A protein surface that mixes exposed carboxylates with arginines and patches of hydrocarbon poses a double problem: a binder must repay the cost of stripping water from polar groups while also fitting the nonpolar contours between them. Here that surface spans helices and strands of a sensor histidine kinase from Micrococcus luteus, and the binder is an antibody Fv.

Target: MDLPARLDEFEARLHAAGFAVERSLTELEELPRSLELTVLRVVQESVTNILKHAPRRGTVRLTSELEGADRLVLCIASPMDEGEPRRDRVVVAMASGFGLAGMRERVAVFGGTLMAGPLGGCWVVRAELPLR

Starting Fv: VH: QVQLQQSDAELVKPGASVKISCKASGYVFPYANMHWVKQKPEQGLEWIGYINIDSGNTKYNEKFKGKATLTADKSSSTAYMQLNSLTSEDSAVYFCKMGTTLYWGQGTTLTVSS VL: DIVMTQSQKFMSTSLGNRVSVTCKASQNVRTRVAWFQQKPGQSPKTLIYSTSYRYSGVPDRFTGSGSGTDFTLTINNVQSEDLAEYFCQQYKKIPLTFGGGTKLEIK

Modelled complex:
């Protein structure tokens, strides 16, 4: 039922693992039910991947926005070891993390797109979901 | 690590417009929202709105629609707030802040005086 | 709009004491409350977010508690550098809103 409560649980798990969490997810407070499960799965898979592979120091950022009033953009950014020898290993682990192909396929069923990859010293998962 | 540098204090006449800048330096995370907050002396803080630096999308507190206009330059990681039709009620310190809970700029004092 | 109320505008205490700053929300904000410290002439500094999570570098003597509509910032073992104004903020719904502030004075 309750996507906001699930998001609070994911934040708590990230805190317990040593991450700071920035969230700006006000658009998800009243999301249509048809999209709630897909959003939940994208966040769940992303958080699972972060807990397995990302360095345990730094900030995880969860943001949402409405683009053009008809598209939801959801973004999950996680830390990578900046300038560290291990950053290539983190990128490979994140790119090969379970669920990425499944997440992309799930988002595509709704006519959306999903991108995942390194950007600006972070690993970024960006999902675009039409509201219609 | 991230630093927010705001433009210098402004002294302006009623009816004028002013544009305040906020430059993020250091490693700015993608899709970050830059928020703006007003503080009058001996009063609380008021949230003005935010702009997503990458998309340019904005959200405004209804109280500030028409008063404030938020823009951004993605390539320089700089956000701008323009305040129009200034009155003495607009005299305040204005802060930018990255995200909803994180870093604050040093503040820009605006004085609107005859 | 969600109104955040800090009923005490001023509090006075002595070094080493424990003080609690309260904040009430007009609607359920779950855990989406942050606390800021603002020293005279300075920008606000974030102490706590998500009700109880301290930012790195914030001393352990600052703790946050509450949920729903009632929230508390507790400062244990008050130090001289804690002379400041303390604000709560909700970030569950737009517009984001702040409490009116509580000024802590140290005797």
């Amino acid at each position: 039922m309750d996507l906001p409560a699930r998001l609070d649980e994911f934040e708590a798990r990230l805190h317990a693992a040593g991450f700071a969490v920035e969230r700006s997810l006000t658009e998800l407070e009243e999301l249509p039910r048809s999209l709630e499960l897909t959003v939940l799965r994208v966040v769940q898979e992303s958080v699972t991947n972060i807990l397995k592979h990302a360095p345990r120091r730094g900030t995880v950022r969860l943001t949402s926005e409405l683009e053009g009033a008809d598209r939801l953009v959801l973004c999950i950014a996680s830390p990578m070891d900046e300038g560290e020898p291990r950053r290539d290993r983190v990128v490979v682990a994140m790119a090969s993390g379970f669920g990425l192909a499944g997440m992309r396929e799930r988002v595509a069923v709704f006519g959306g797109t999903l991108m995942a990859g390194p950007l600006g010293g972070c690993w970024v998962v960006r999902a675009e979901l039409p509201l219609r | 690590q991230v630093q927010l540098q705001q433009s210098d204090a402004e002294l302006v006449k009623p009816g004028a417009s002013v544009k305040i800048s906020c430059k993020a330096s250091g490693y700015v995370f993608p899709y970050a929202n830059m928020h703006w907050v007003k503080q009058k002396p001996e009063q609380g803080l008021e949230w003005i709105g935010y702009i997503n630096i990458d998309s340019g999308n904005t959200k405004y507190n209804e109280k500030f629609k028409g008063k404030a206009t938020l823009t951004a330059d993605k390539s320089s990681s700089t956000a701008y707030m323009q305040l129009n039709s200034l009155t003495s009620e607009d005299s305040a310190v204005y802060f930018c802040k990255m995200g909803t809970t994180l870093y604050w700029g040093q503040g820009t004092t605006l004085t609107v005086s005859s | 709009d969600i109104v955040m109320t800090q009923s005490q505008k001023f509090m006075s205490t002595s070094l080493g004491n424990r003080v609690s700053v309260t904040c009430k929300a007009s609607q359920n904000v779950r855990t989406r409350v942050a606390w800021f410290q603002q020293k005279p002439g300075q920008s606000p500094k974030t102490l706590i977010y998500s009700t109880s999570y301290r930012y790195s570098g914030v001393p352990d003597r600052f703790t946050g508690s509450g949920s729903g509509t009632d929230f508390t910032l507790t400062i244990n073992n008050v130090q001289s550098e804690d002379l400041a104004e303390y604000f709560c903020q909700q970030y569950k719904k737009i517009p984001l809103t702040f409490g009116g502030g509580t000024k802590l004075e140290i005797k």

All structures and binding effects described here come from computation, not experiment. Numbering is sequential along each chain. Antibody residues are marked heavy or light, and the rest belong to the target. Each design is compared with the template, the best sequence so far.

Heavy p.Leu102Asp replaces a CDR-H3 leucine that rests against Glu22. With this replacement, binding is likely to be much poorer. No reliable pose emerges, plausibly because one carboxylate now confronts another.

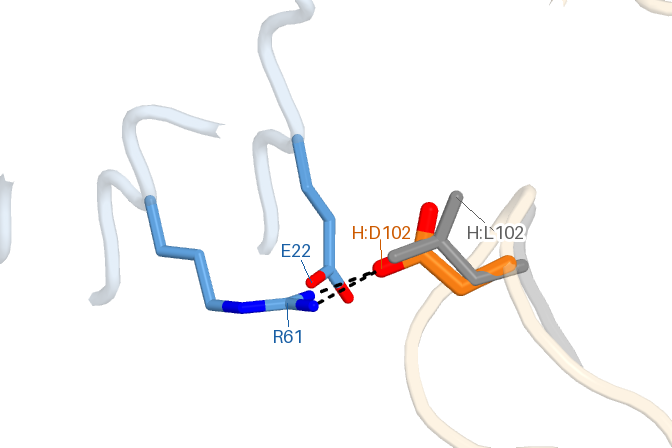
Heavy p.Leu102Asp near Glu22 and Arg61, with the old side chain gray, the new one orange and target residues blue. Here and below, any dashes link polar atoms that lie close in one sampled model; the discussion ignores those that don't recur across predictions.

Heavy p.Thr100Lys alters a threonine that hydrogen-bonds to the Arg23 backbone and, through its own backbone, to Glu22. Predicted engagement of the target wanes sharply. The complex cannot be modelled with confidence; a long cation may not fit where a short hydroxyl meets the strand.

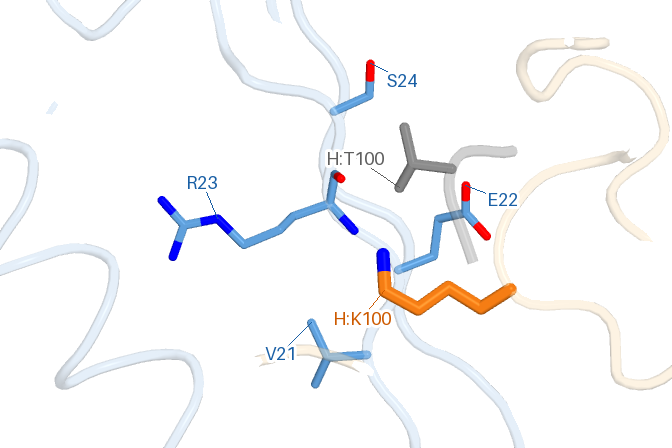
Heavy p.Thr100Lys laid onto the template's pose, with Val21, Glu22, Arg23 and Ser24.

Heavy p.Ser55Gly removes a CDR-H2 hydroxyl bonded to Glu65. Carrying it, the binder is impaired in computed binding. Glycine makes no steady contact, and the hydrogen bonds from heavy Asn33 to Ser24, heavy Tyr50 to Glu27 and heavy Asn52 to Glu65 also disappear. Heavy Lys59 pairs with Glu27 and heavy Tyr50 settles against Glu65, apparently without making up for the disrupted network.

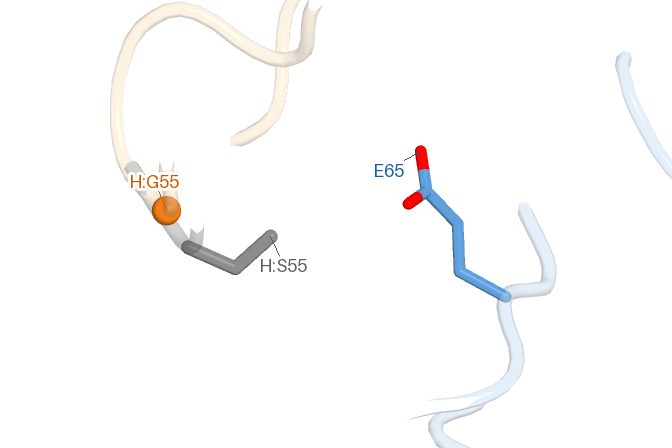
Heavy p.Ser55Gly beside Glu65.

Light p.Tyr49Gln changes a framework tyrosine that lies against His15 and hydrogen-bonds to both that residue and the Val21 backbone. The variant is predicted to be a far weaker binder, with no dependable pose. Glutamine can form hydrogen bonds, but presumably lacks the necessary reach and flat face.

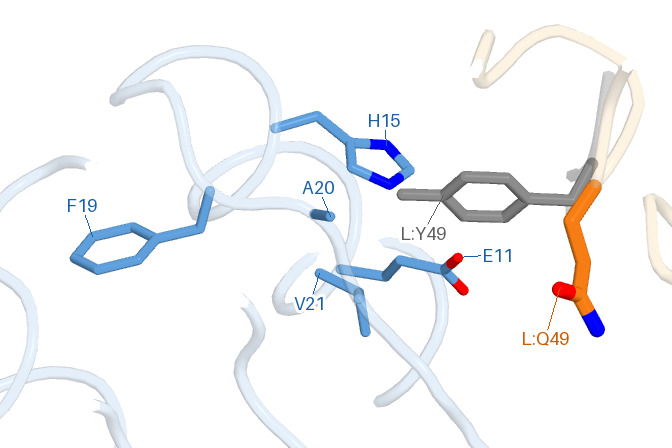
Light p.Tyr49Gln laid onto the template's pose, with Glu11, His15 and Val21.

Heavy p.Phe29Met exchanges a CDR-H1 ring that touches Arg61 and Cys122. Modelled binding afterwards is stronger, and this design becomes the template. Methionine keeps both partners, adds Thr59 and Ala77, and bonds to Arg61 through its backbone, while heavy Tyr27 gains a bond to the Gly120 backbone. A flexible chain probably follows the sheet better than a rigid ring, although heavy Leu102 loses its contact with Glu22.

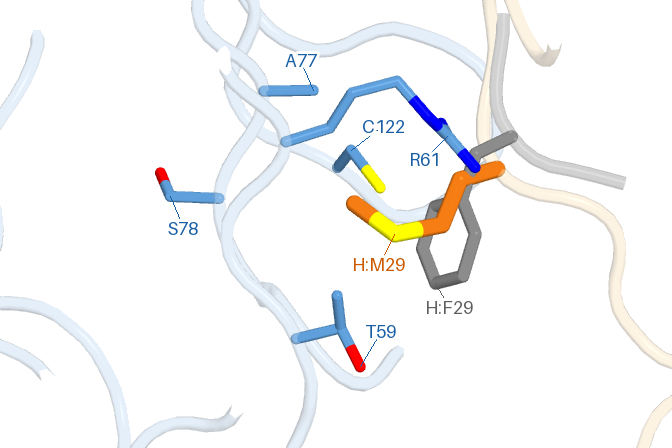
Heavy p.Phe29Met among Thr59, Arg61, Ala77 and Cys122.

Light p.Arg30Lys acts on a CDR-L1 arginine that forms salt bridges with Asp2 and Asp8 and covers Pro4 and Ala5. The expectation is that it greatly weakens binding. No pose is secure despite the conserved charge, suggesting that the broad guanidinium group matters.

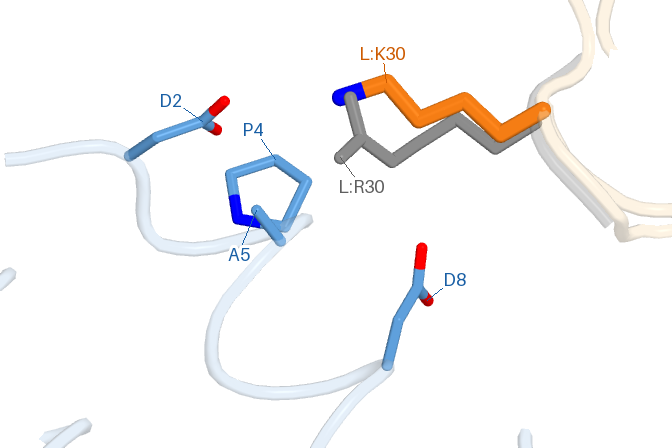
Light p.Arg30Lys laid onto the template's pose, with Asp2, Pro4, Ala5 and Asp8.

Light p.Lys92Arg replaces a CDR-L3 lysine paired with Glu29. If it is made, binding is likely to be better, so it joins heavy Met29 in the template. Arginine preserves the salt bridge and also lies against Glu29, and this added surface may explain the gain.

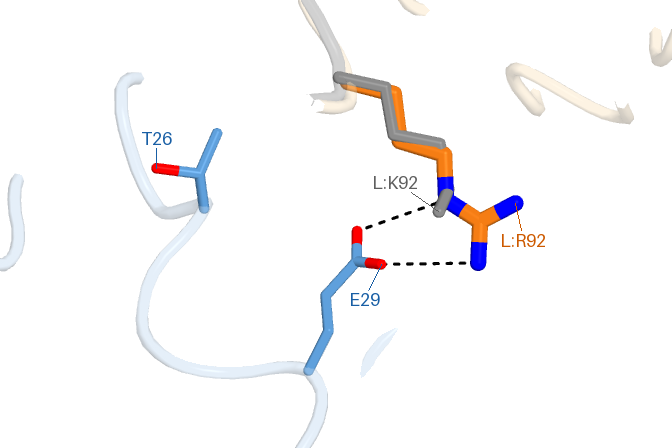
Light p.Lys92Arg with Thr26 and Glu29.

Light p.Tyr91Trp enlarges a residue that only grazes Arg23 and Thr26. Computed engagement falls steeply. Tryptophan does reach Arg23, but light Arg32 loses its packing there, and the bonds from heavy Ser55 to Glu65 and heavy Tyr27 to Gly120 vanish. The larger ring seems to win its contact by unsettling others.

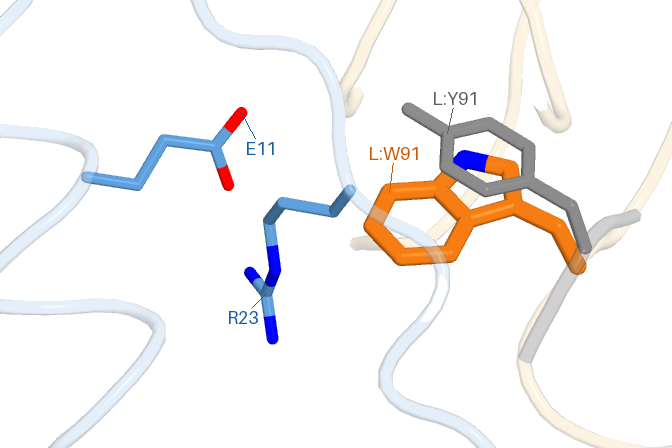
Light p.Tyr91Trp with Glu11 and Arg23.

Heavy p.Tyr27Phe removes the hydroxyl from a residue that bonds to the Gly120 backbone and touches Cys122. The binder is essentially unchanged in predicted binding, and the template stays. Phenylalanine lies against Gly121 and Cys122, so the hydrogen bond appears dispensable.

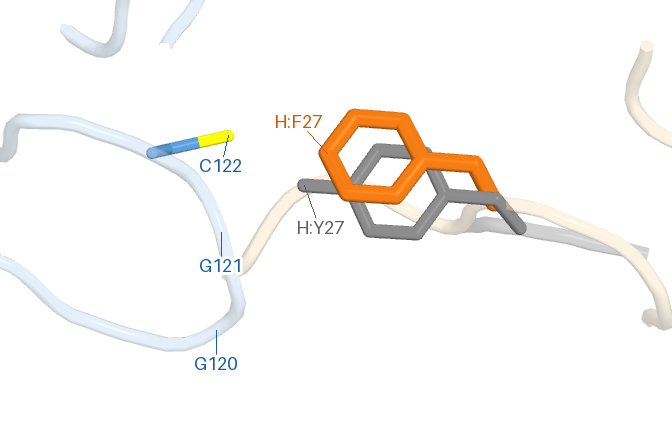
Heavy p.Tyr27Phe with Gly120, Gly121 and Cys122.

Light p.Ser50Tyr replaces a CDR-L2 serine bonded to Glu11. This variant is modelled as a much weaker binder and has no convincing pose. There is probably too little room beside the helix for a hydroxyl carried on a ring.

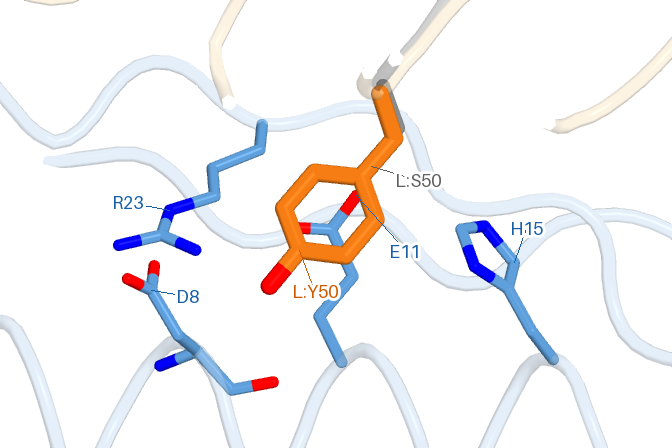
Light p.Ser50Tyr laid onto the template's pose, with Asp8, Glu11, His15 and Arg23.

Heavy p.Pro30Ala opens a ring that contacts Leu119, Cys122 and Val124, in a residue whose backbone bonds to Arg61. Predicted binding is weaker. Alanine retains only Leu119, and new polar contacts elsewhere, to Glu11 and Glu22, do not compensate. Proline likely supplies both nonpolar surface and a restrained loop.

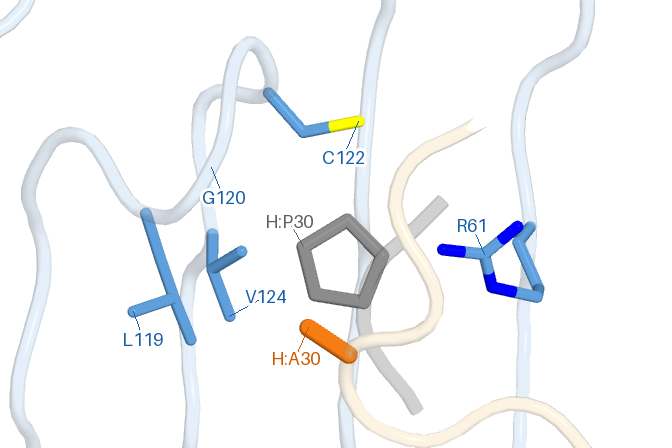
Heavy p.Pro30Ala with Arg61, Leu119, Cys122 and Val124.

Light p.Tyr53Trp changes a CDR-L2 ring that rests on His15. The forecast is that it weakens binding severely. No trustworthy pose is found; the bulkier indole may be unable to sit as tyrosine does.

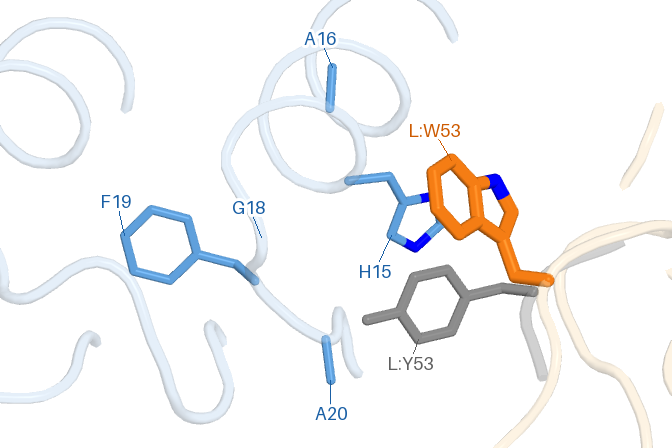
Light p.Tyr53Trp laid onto the template's pose, with His15, Phe19 and Ala20.

Heavy p.Asn33His replaces a CDR-H1 residue that by now scarcely reaches Ser24 and Thr63. Binding is likely to be better, and the replacement is carried into the template. Histidine packs against both and hydrogen-bonds to Ser24 and Glu65, apparently filling a gap while satisfying its polar rim. Heavy Met29 also reaches Ser78, heavy Tyr50 bonds to the Ser64 backbone, and light Arg32 pairs with Glu11.

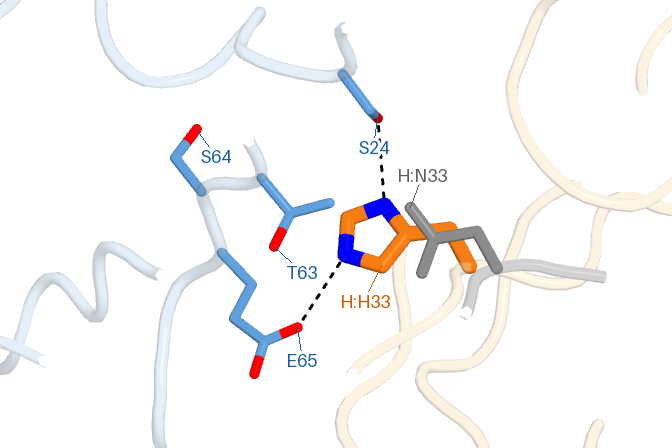
Heavy p.Asn33His with Ser24, Thr63, Ser64 and Glu65.

Light p.Tyr53Leu puts an aliphatic side chain in place of the ring on His15. Modelled engagement drops markedly. Leucine finds no lasting contact, the pose shifts, and heavy Tyr50 loses its bonds to Glu27 and Ser64. Together with the tryptophan result, this suggests that tyrosine's particular shape or hydroxyl matters more than hydrophobicity.

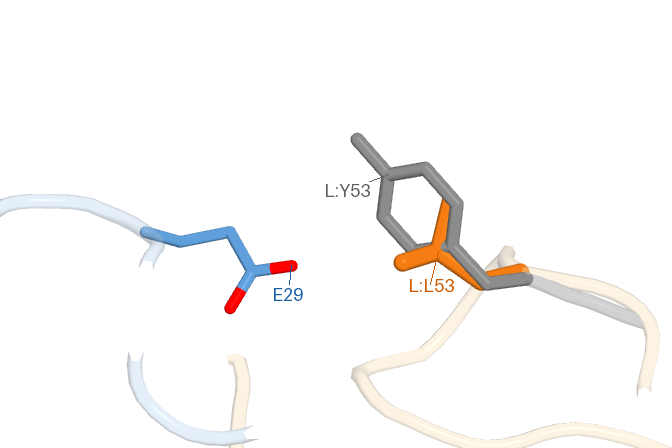
Light p.Tyr53Leu, with the earlier binder laid onto the new pose and Glu29 shown.

Heavy p.Tyr27Gly deletes the side chain that meets Gly120 and Cys122. Computed binding is about the same, and the template is retained. Glycine holds no steady contact, which implies that the ring, like its hydroxyl, contributes little.

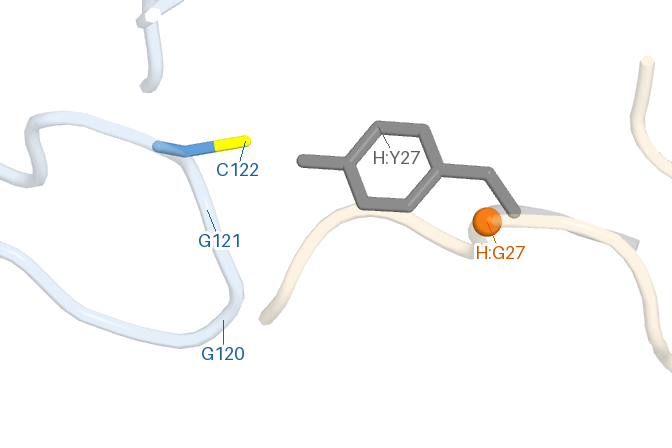
Heavy p.Tyr27Gly with Gly120, Gly121 and Cys122.

The best design combines heavy p.Phe29Met+p.Asn33His with light p.Lys92Arg. It has a confidently modelled interface and is predicted to bind far better than the starting Fv.

Final Fv: VH: QVQLQQSDAELVKPGASVKISCKASGYVMPYAHMHWVKQKPEQGLEWIGYINIDSGNTKYNEKFKGKATLTADKSSSTAYMQLNSLTSEDSAVYFCKMGTTLYWGQGTTLTVSS VL: DIVMTQSQKFMSTSLGNRVSVTCKASQNVRTRVAWFQQKPGQSPKTLIYSTSYRYSGVPDRFTGSGSGTDFTLTINNVQSEDLAEYFCQQYRKIPLTFGGGTKLEIK

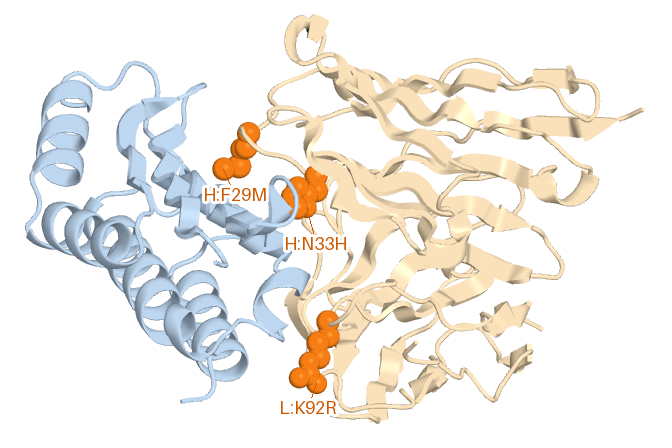
The final complex, with the target pale blue, the binder pale orange and side chains that differ from the start as orange spheres.

On the target's sheet, the predictions favor flexible methionine at heavy 29, proline at heavy 30, and polar partners around Ser24 and Glu65: histidine at heavy 33 and serine at heavy 55. Beside Glu22 and Arg23 they favor compact threonine at heavy 100 and uncharged leucine at heavy 102. On the helices they favor arginine over lysine at light 30 and 92, tyrosines at light 49 and 53 against His15, and a small hydroxyl at light 50 for Glu11. They disfavor charge introduced at heavy 100 or 102 and larger rings at light 50, 53 or 91. Heavy 27, despite its visible contacts, tolerates both a plain ring and no side chain at all.